# Designing a nanobody against a polymerase nucleotidyl transferase domain-containing protein

Our target is a polymerase nucleotidyl transferase domain-containing protein from Acidobacteriota.

Target sequence, possibly a single domain of the protein: MRTALDAIRENRDAILRIAAKYGALQVRVIGSVARGQARPDSDVDFLVTWREGTSLLDQAALILELEKLLGRKVDIASDGWVKPSIRESVYRDAIAL

Starting nanobody, numbered sequentially rather than by an antibody scheme: QVKLEESGGGLVQAGRSLRLSCAASEHIGSFMEGGWFRQAPGKERESVAVISSSEDSTSYADSVKGRFTISRDNAKKTLYLQMNSLKPEDTAVYYCAAANKSFFGRLSWGQGTQVTVSS

In silico complex, binder last:
Amino acid sequence: MRTALDAIRENRDAILRIAAKYGALQVRVIGSVARGQARPDSDVDFLVTWREGTSLLDQAALILELEKLLGRKVDIASDGWVKPSIRESVYRDAIAL
Amino acid sequence: QVKLEESGGGLVQAGRSLRLSCAASEHIGSFMEGGWFRQAPGKERESVAVISSSEDSTSYADSVKGRFTISRDNAKKTLYLQMNSLKPEDTAVYYCAAANKSFFGRLSWGQGTQVTVSS
């Protein structure tokens, strides 16, 4: 009934507020959710562009808070570190929030 | 995918020391960043110490500054946490975490090692 993408869109403002708190400049949905191939209980992948000076601490805190908000596993890839072999497809499929 | 395995936890008396180790399962060059986190019973996971891969800068939680030291050995793919002057308040499961370019800048977590500090 309710998709993973629906849950993200319903929480868009909260996601962006929490992400900004931890130094995120841009948040995009990637992976199976972005491709429309996710199951209702699928993990959510985000691609994040970080403000200079952010750390592993900020990334860890953002993951944990977003998991609490969305009720599912969250992973985060960092912009600029996308493996060259998959870079084109990741950015092509990405959905900006 | 990098697997992380913690070791070195245990039961110790307050005032004593422990050294935690976190080994990566495969050769990936170096860690991008590494860190130690902990979770006490009934509490949320909190940061303890973080070390950067590029500049060797370190950052510590206020509650552990001066007592704990994070370090790494890139040749051994190992992250360390030296914990001195342990207090009962340090009792927690300790997790290591790492991120690097080899896995898309994604965070990997270990399974955790218990540290129990008795008075």

Every structure and outcome we discuss is a computed prediction, not an experimental measurement.

## Trial 1: L107→G

We change the binder by L107→G, and what follows for predicted binding is a large impairment. Our point of comparison is always the template, the best design so far, which for now remains the starting nanobody.

L107, in CDR3, rests against the target's helical residues L56, A60 and I63. Leucine suits that nonpolar surface, while glycine has no side chain to cover it. The variant cannot be placed reliably on the target, plausibly because that packing is gone.

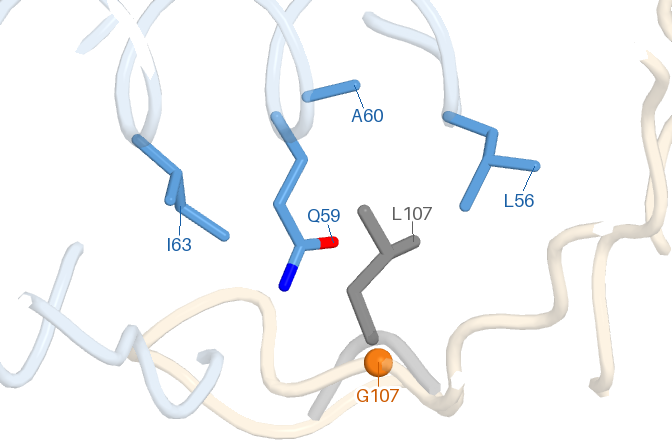
L107→G laid onto the earlier design's pose, with the old side chain gray, the new residue orange, and target L56, Q59, A60 and I63 blue. Throughout, dashed lines are the polar contacts of just the one model drawn; the text goes by what most predictions agree on, which may be fewer bonds.

## Trial 2: E33→R/R106→L

Per the model, binding after E33→R/R106→L moves sharply downward relative to the template.

In CDR1, E33 lies against target S55 and L56 and hydrogen-bonds to the L56 backbone. In CDR3, R106 forms salt bridges with target D45 and D75 and packs against D75 and A77. We reverse one charge and remove the other, and no dependable arrangement emerges. Either mutation could be responsible.

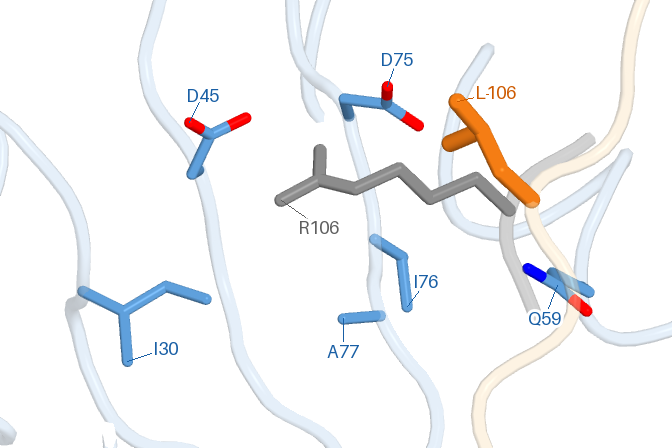
R106→L laid onto the earlier design's pose, near target D45, D75 and A77.

## Trial 3: A97→G

Next comes A97→G, and the predicted effect is unfavorable for binding.

A97, at the base of CDR3, only grazes target L56, yet without its methyl group the binder's placement becomes uncertain. So faint a contact explains little. Perhaps glycine loosens the foot of the loop.

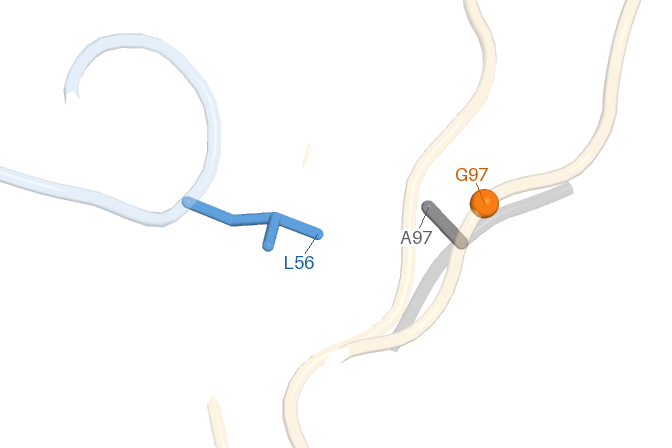
A97→G beside target L56.

## Trial 4: F104→W

When we model F104→W, the stability of the complex is essentially unaffected, so we keep the template.

The binder's F104, in CDR3, packs against target V82. Tryptophan retains that contact, reaches target I30, A77, I86 and V90, and makes a backbone-to-backbone hydrogen bond with S78. This nonpolar patch evidently has room for a large ring, but notice that touching more of it brings no predicted advantage.

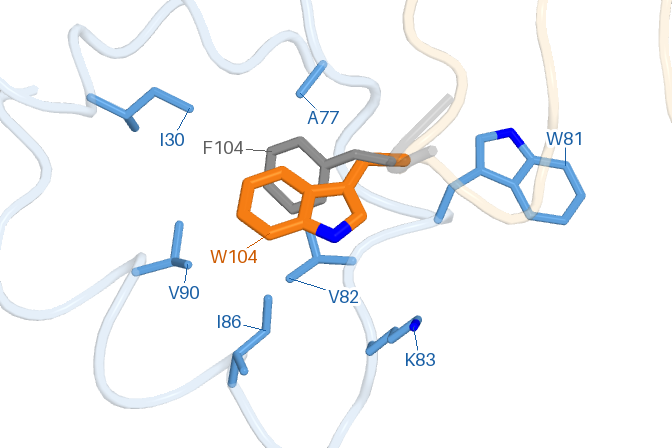
F104→W among target I30, A77, V82, I86 and V90.

## Trial 5: A98→I/F104→V

The A98→I/F104→V variant is predicted to bind the target worse.

In the template's CDR3, A98 just brushes target L56 and F104 leans on target V82. The variant has no convincing position on the target. Isoleucine might crowd the loop's base, or valine might be too short for its patch, but we cannot separate the two.

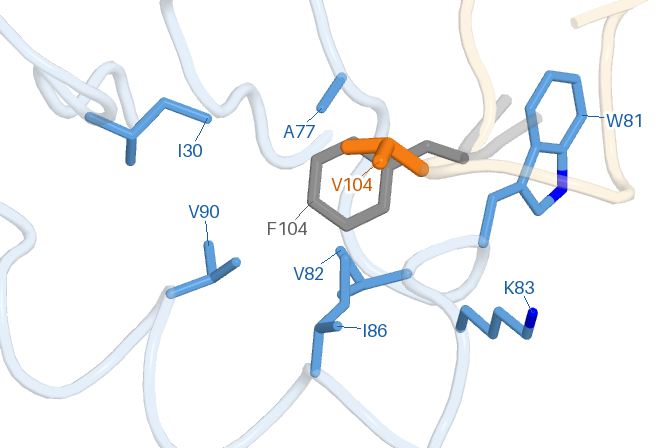
F104→V near target A77, V82 and I86.

## Trial 6: S53→W/G105→E

We alter the binder by S53→W/G105→E, and predicted binding suffers a large impairment.

S53, in CDR2, has no lasting contact with the target. G105, in CDR3, hydrogen-bonds through its backbone to target Q59. With both enlarged, the model settles on no clear complex. The glycine is the more natural suspect, since it sits at the interface, though this pair alone cannot establish that.

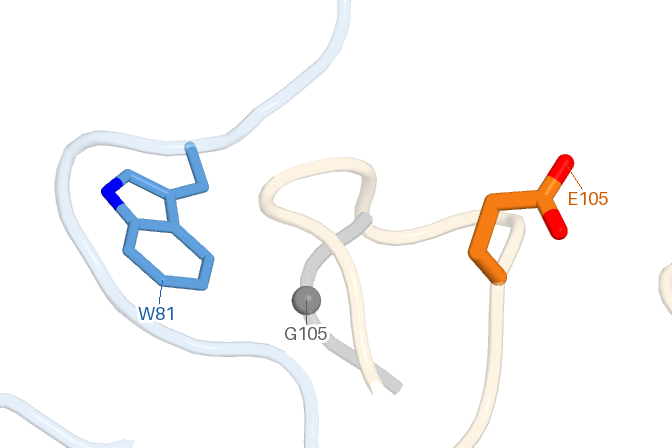
G105→E laid onto the earlier design's pose, with target W81.

## Trial 7: G34→M

With G34→M, modeled binding moves downward from the template.

G34 sits in CDR1, right after E33, and makes only glancing contact with target L56. Methionine might seem a good partner for a leucine, but the variant's placement is unreliable. Possibly this position lacks room for a side chain, or needs glycine's backbone freedom.

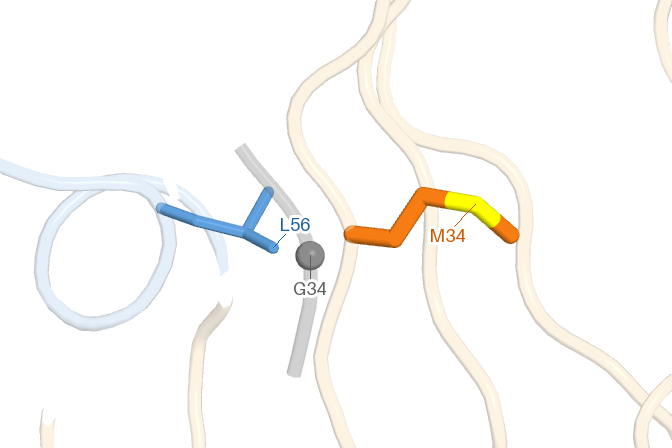
G34→M beside target L56.

## Trial 8: S102→L/F103→D

For S102→L/F103→D, the predicted effect on binding is favorable, and this variant becomes our template.

Neither CDR3 position holds a steady contact with the target, before or after. The differences appear elsewhere: binder V50 now packs against target L56, and binder L107 against target Q59. We might infer that the loop settles differently, but the contacts give no direct explanation, and neither mutation can claim the credit alone.

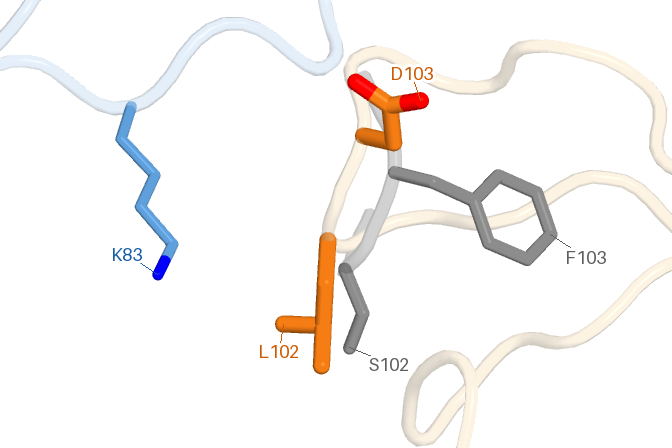
S102→L/F103→D, with target K83.

## Trial 9: G105→E

When we model G105→E alone on the new template, the complex is strongly destabilized.

G105 had offered its backbone to target Q59, and with glutamate there we again get no trustworthy arrangement. So this mutation is damaging without help from S53→W. A side chain may not fit this part of the loop. It also puts negative charge next to binder R106, whose partners, target D45 and D75, are themselves acidic.

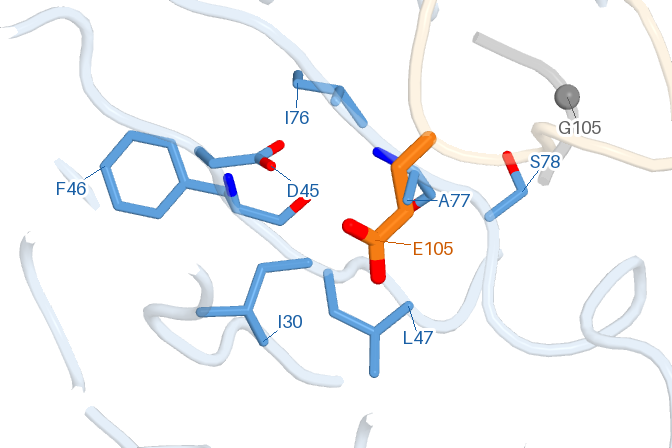
G105→E laid onto the earlier design's pose, with target D45, I76, A77 and S78.

## Trial 10: A99→L

The A99→L variant is predicted to bind the target better, and we carry it forward as the template.

Alanine at this CDR3 position scarcely reaches target L56, whereas leucine packs against it. The likely benefit is that a longer nonpolar side chain fills a gap beside a nonpolar partner. Binder L107 gives up its contact with target Q59, apparently an affordable loss.

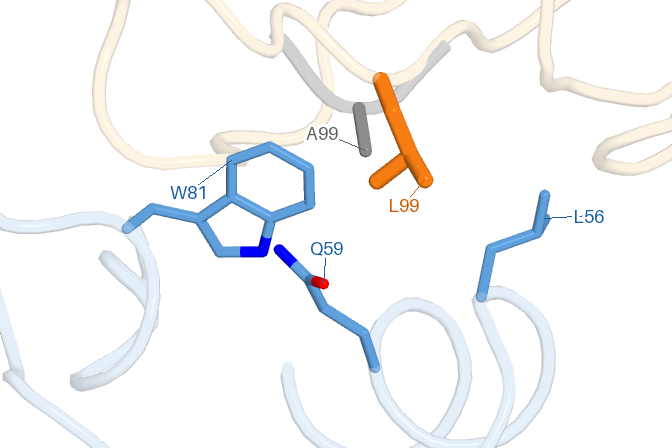
A99→L with target L56, Q59 and W81.

## Trial 11: S53→W/F104→I

We now make S53→W/F104→I, and the predicted consequence for binding is a large impairment.

Binder position 53 stays clear of the target. In the current template, F104 packs against target A77, V82 and I86, with a backbone hydrogen bond to S78. Isoleucine keeps all of this except I86, while binder E33 picks up contacts with target S55 and L56. These modest shifts do not explain so large a drop, and either mutation could be behind it.

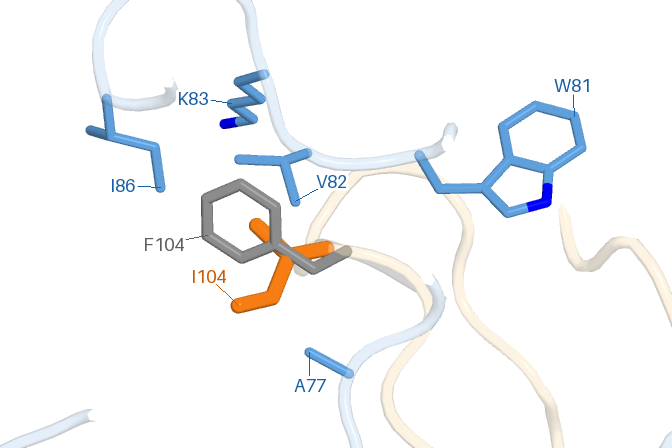
F104→I near target A77, V82 and I86.

## Trial 12: R106→H

According to the model, binding after R106→H moves far downward.

Histidine at this CDR3 position still packs against target D75 and A77, but the salt bridges to D45 and D75 disappear. Arginine is long and positively charged, well suited to these aspartates on the target's strands. Histidine is shorter and mostly neutral. Because the packing survives, we can reasonably infer that the charge pairing is what matters.

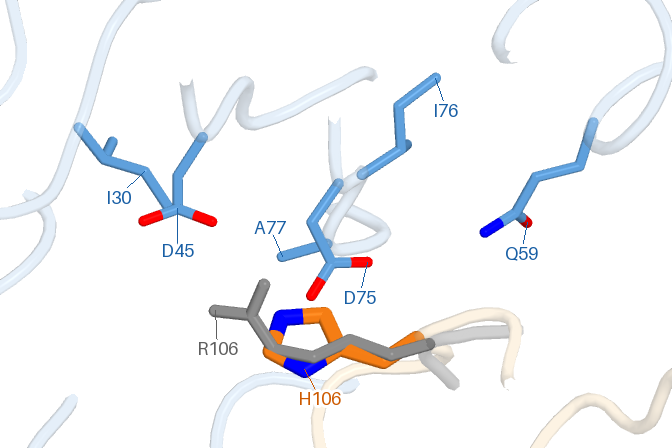
R106→H facing target D45, D75 and A77.

## Trial 13: S59→N

Turning to S59→N, the predicted effect is neutral for binding, and the template stays.

This is the binder's residue 59, in CDR2. Serine and asparagine both merely skim target L57. Exchanging small polar side chains at the rim of the interface seems to matter little.

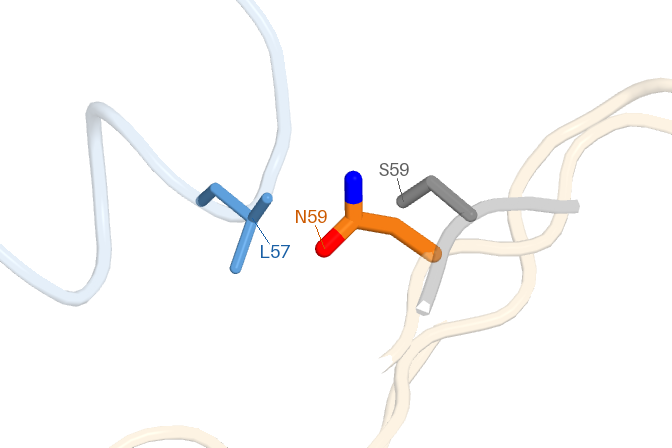
S59→N beside target L57.

## Trial 14: G34→V

When G34→V is modeled, the complex is destabilized.

Like glycine, valine hardly touches target L56. Binder E33 gains a hydrogen bond to that residue's backbone, but binder R106 stops packing against target D75. With both methionine and valine faring worse, the inference is that added bulk here disturbs the binder's fit without supplying useful contact.

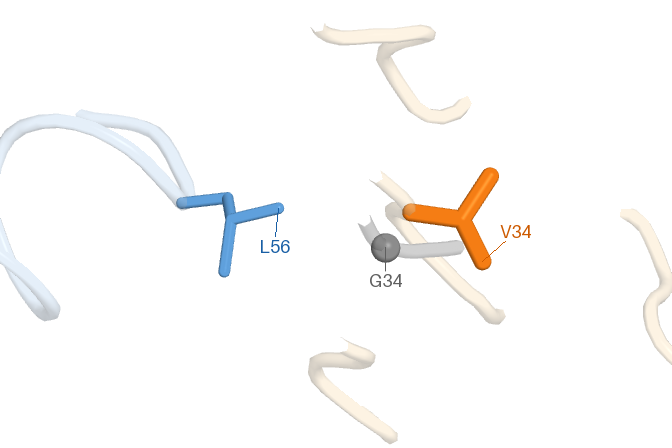
G34→V beside target L56.

## Trial 15: F104→Y

The F104→Y variant is expected to bind the target worse.

Tyrosine preserves the packing against target A77, V82 and I86 and the backbone bond to S78, and it also reaches target K83. No lost contact accounts for the result. One possibility is that the added hydroxyl is poorly satisfied in this largely nonpolar patch.

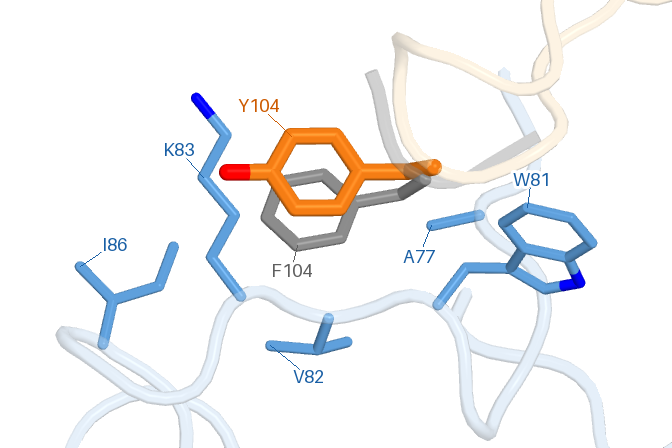
F104→Y with target A77, V82, K83 and I86.

## Trial 16: L107→T

We change the binder by L107→T, and the model predicts impaired binding.

In this template, L107 packs against target A60 and I63. Threonine leaves both, touching target L56 and hydrogen-bonding to Q59 instead. That bond apparently cannot repay the lost nonpolar packing. Together with the glycine result, this suggests that the helix needs a sizeable hydrophobic partner here.

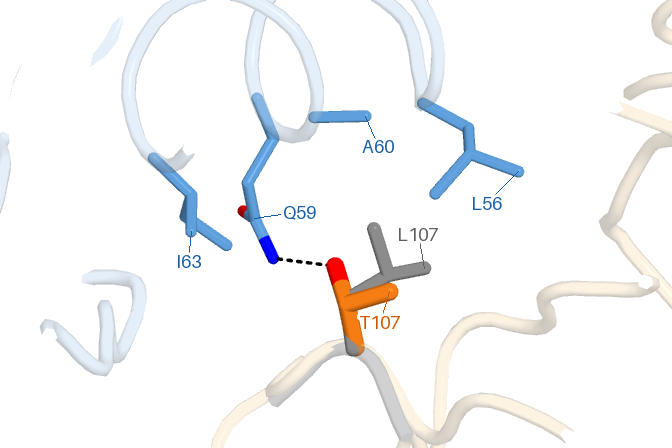
L107→T with target L56, Q59, A60 and I63.

## Trial 17: F104→L

Per the model, binding after F104→L moves upward, and this variant becomes the template.

Leucine keeps target A77, V82 and the backbone bond to S78, but lets go of I86. Elsewhere, the binder's framework residue E44 gains packing against target K68. A compact nonpolar side chain may let the binder seat more comfortably. Yet isoleucine made the same local contacts in the much poorer S53→W/F104→I variant, so these contacts alone do not explain the gain.

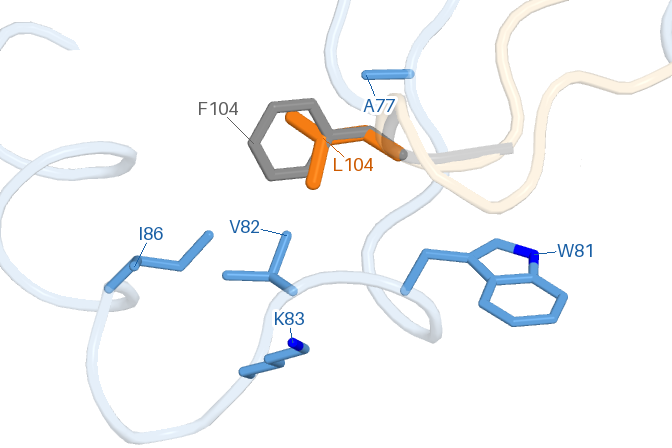
F104→L near target A77, V82 and I86.

## The final design

Our best design carries A99→L/S102→L/F103→D/F104→L, all in CDR3. It is predicted to bind far better than the starting nanobody, with moderate confidence in the modeled interface.

Final sequence: QVKLEESGGGLVQAGRSLRLSCAASEHIGSFMEGGWFRQAPGKERESVAVISSSEDSTSYADSVKGRFTISRDNAKKTLYLQMNSLKPEDTAVYYCAALNKLDLGRLSWGQGTQVTVSS

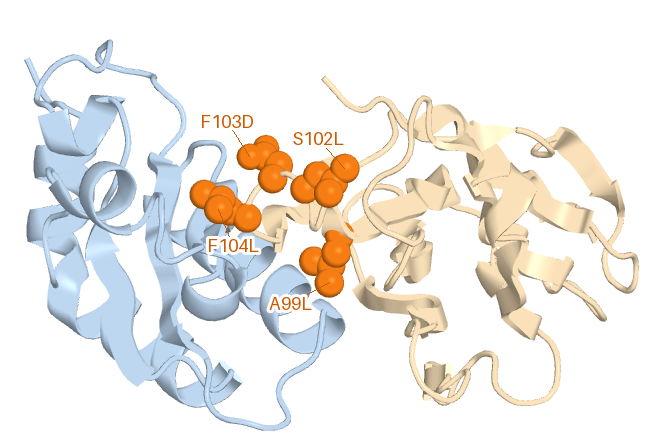
The whole final complex, with the target pale blue, the binder pale orange, and side chains that differ from the start as orange spheres.

## What this target wants from a binder

First, the predictions favor nonpolar cover for the target's helical surface at L56, L57, A60, I63 and L64. Leucines at binder positions 99 and 107 provide it, alongside F37, V50 and W109. Second, they favor a long, positive side chain, R106, against target D45 and D75. Third, they favor a nonpolar residue at binder position 104 against target A77 and V82, with its backbone bonded to S78. Leucine does best there among the residues tried.

Around this core, binder E33 hydrogen-bonds to the backbone of target L56, E44 pairs with target K68, R45 lies against target L64, and K101 against target W81, though none is tested alone. The binder's L102 and D103 help as a pair, apparently indirectly.

Finally, the predictions favor keeping binder G34, A97 and G105. They argue against shrinking L107, removing the charge at 106, or placing tyrosine at 104. Throughout, extra contacts are no promise of better predicted binding; what seems to count is a side chain whose size and chemistry match its site.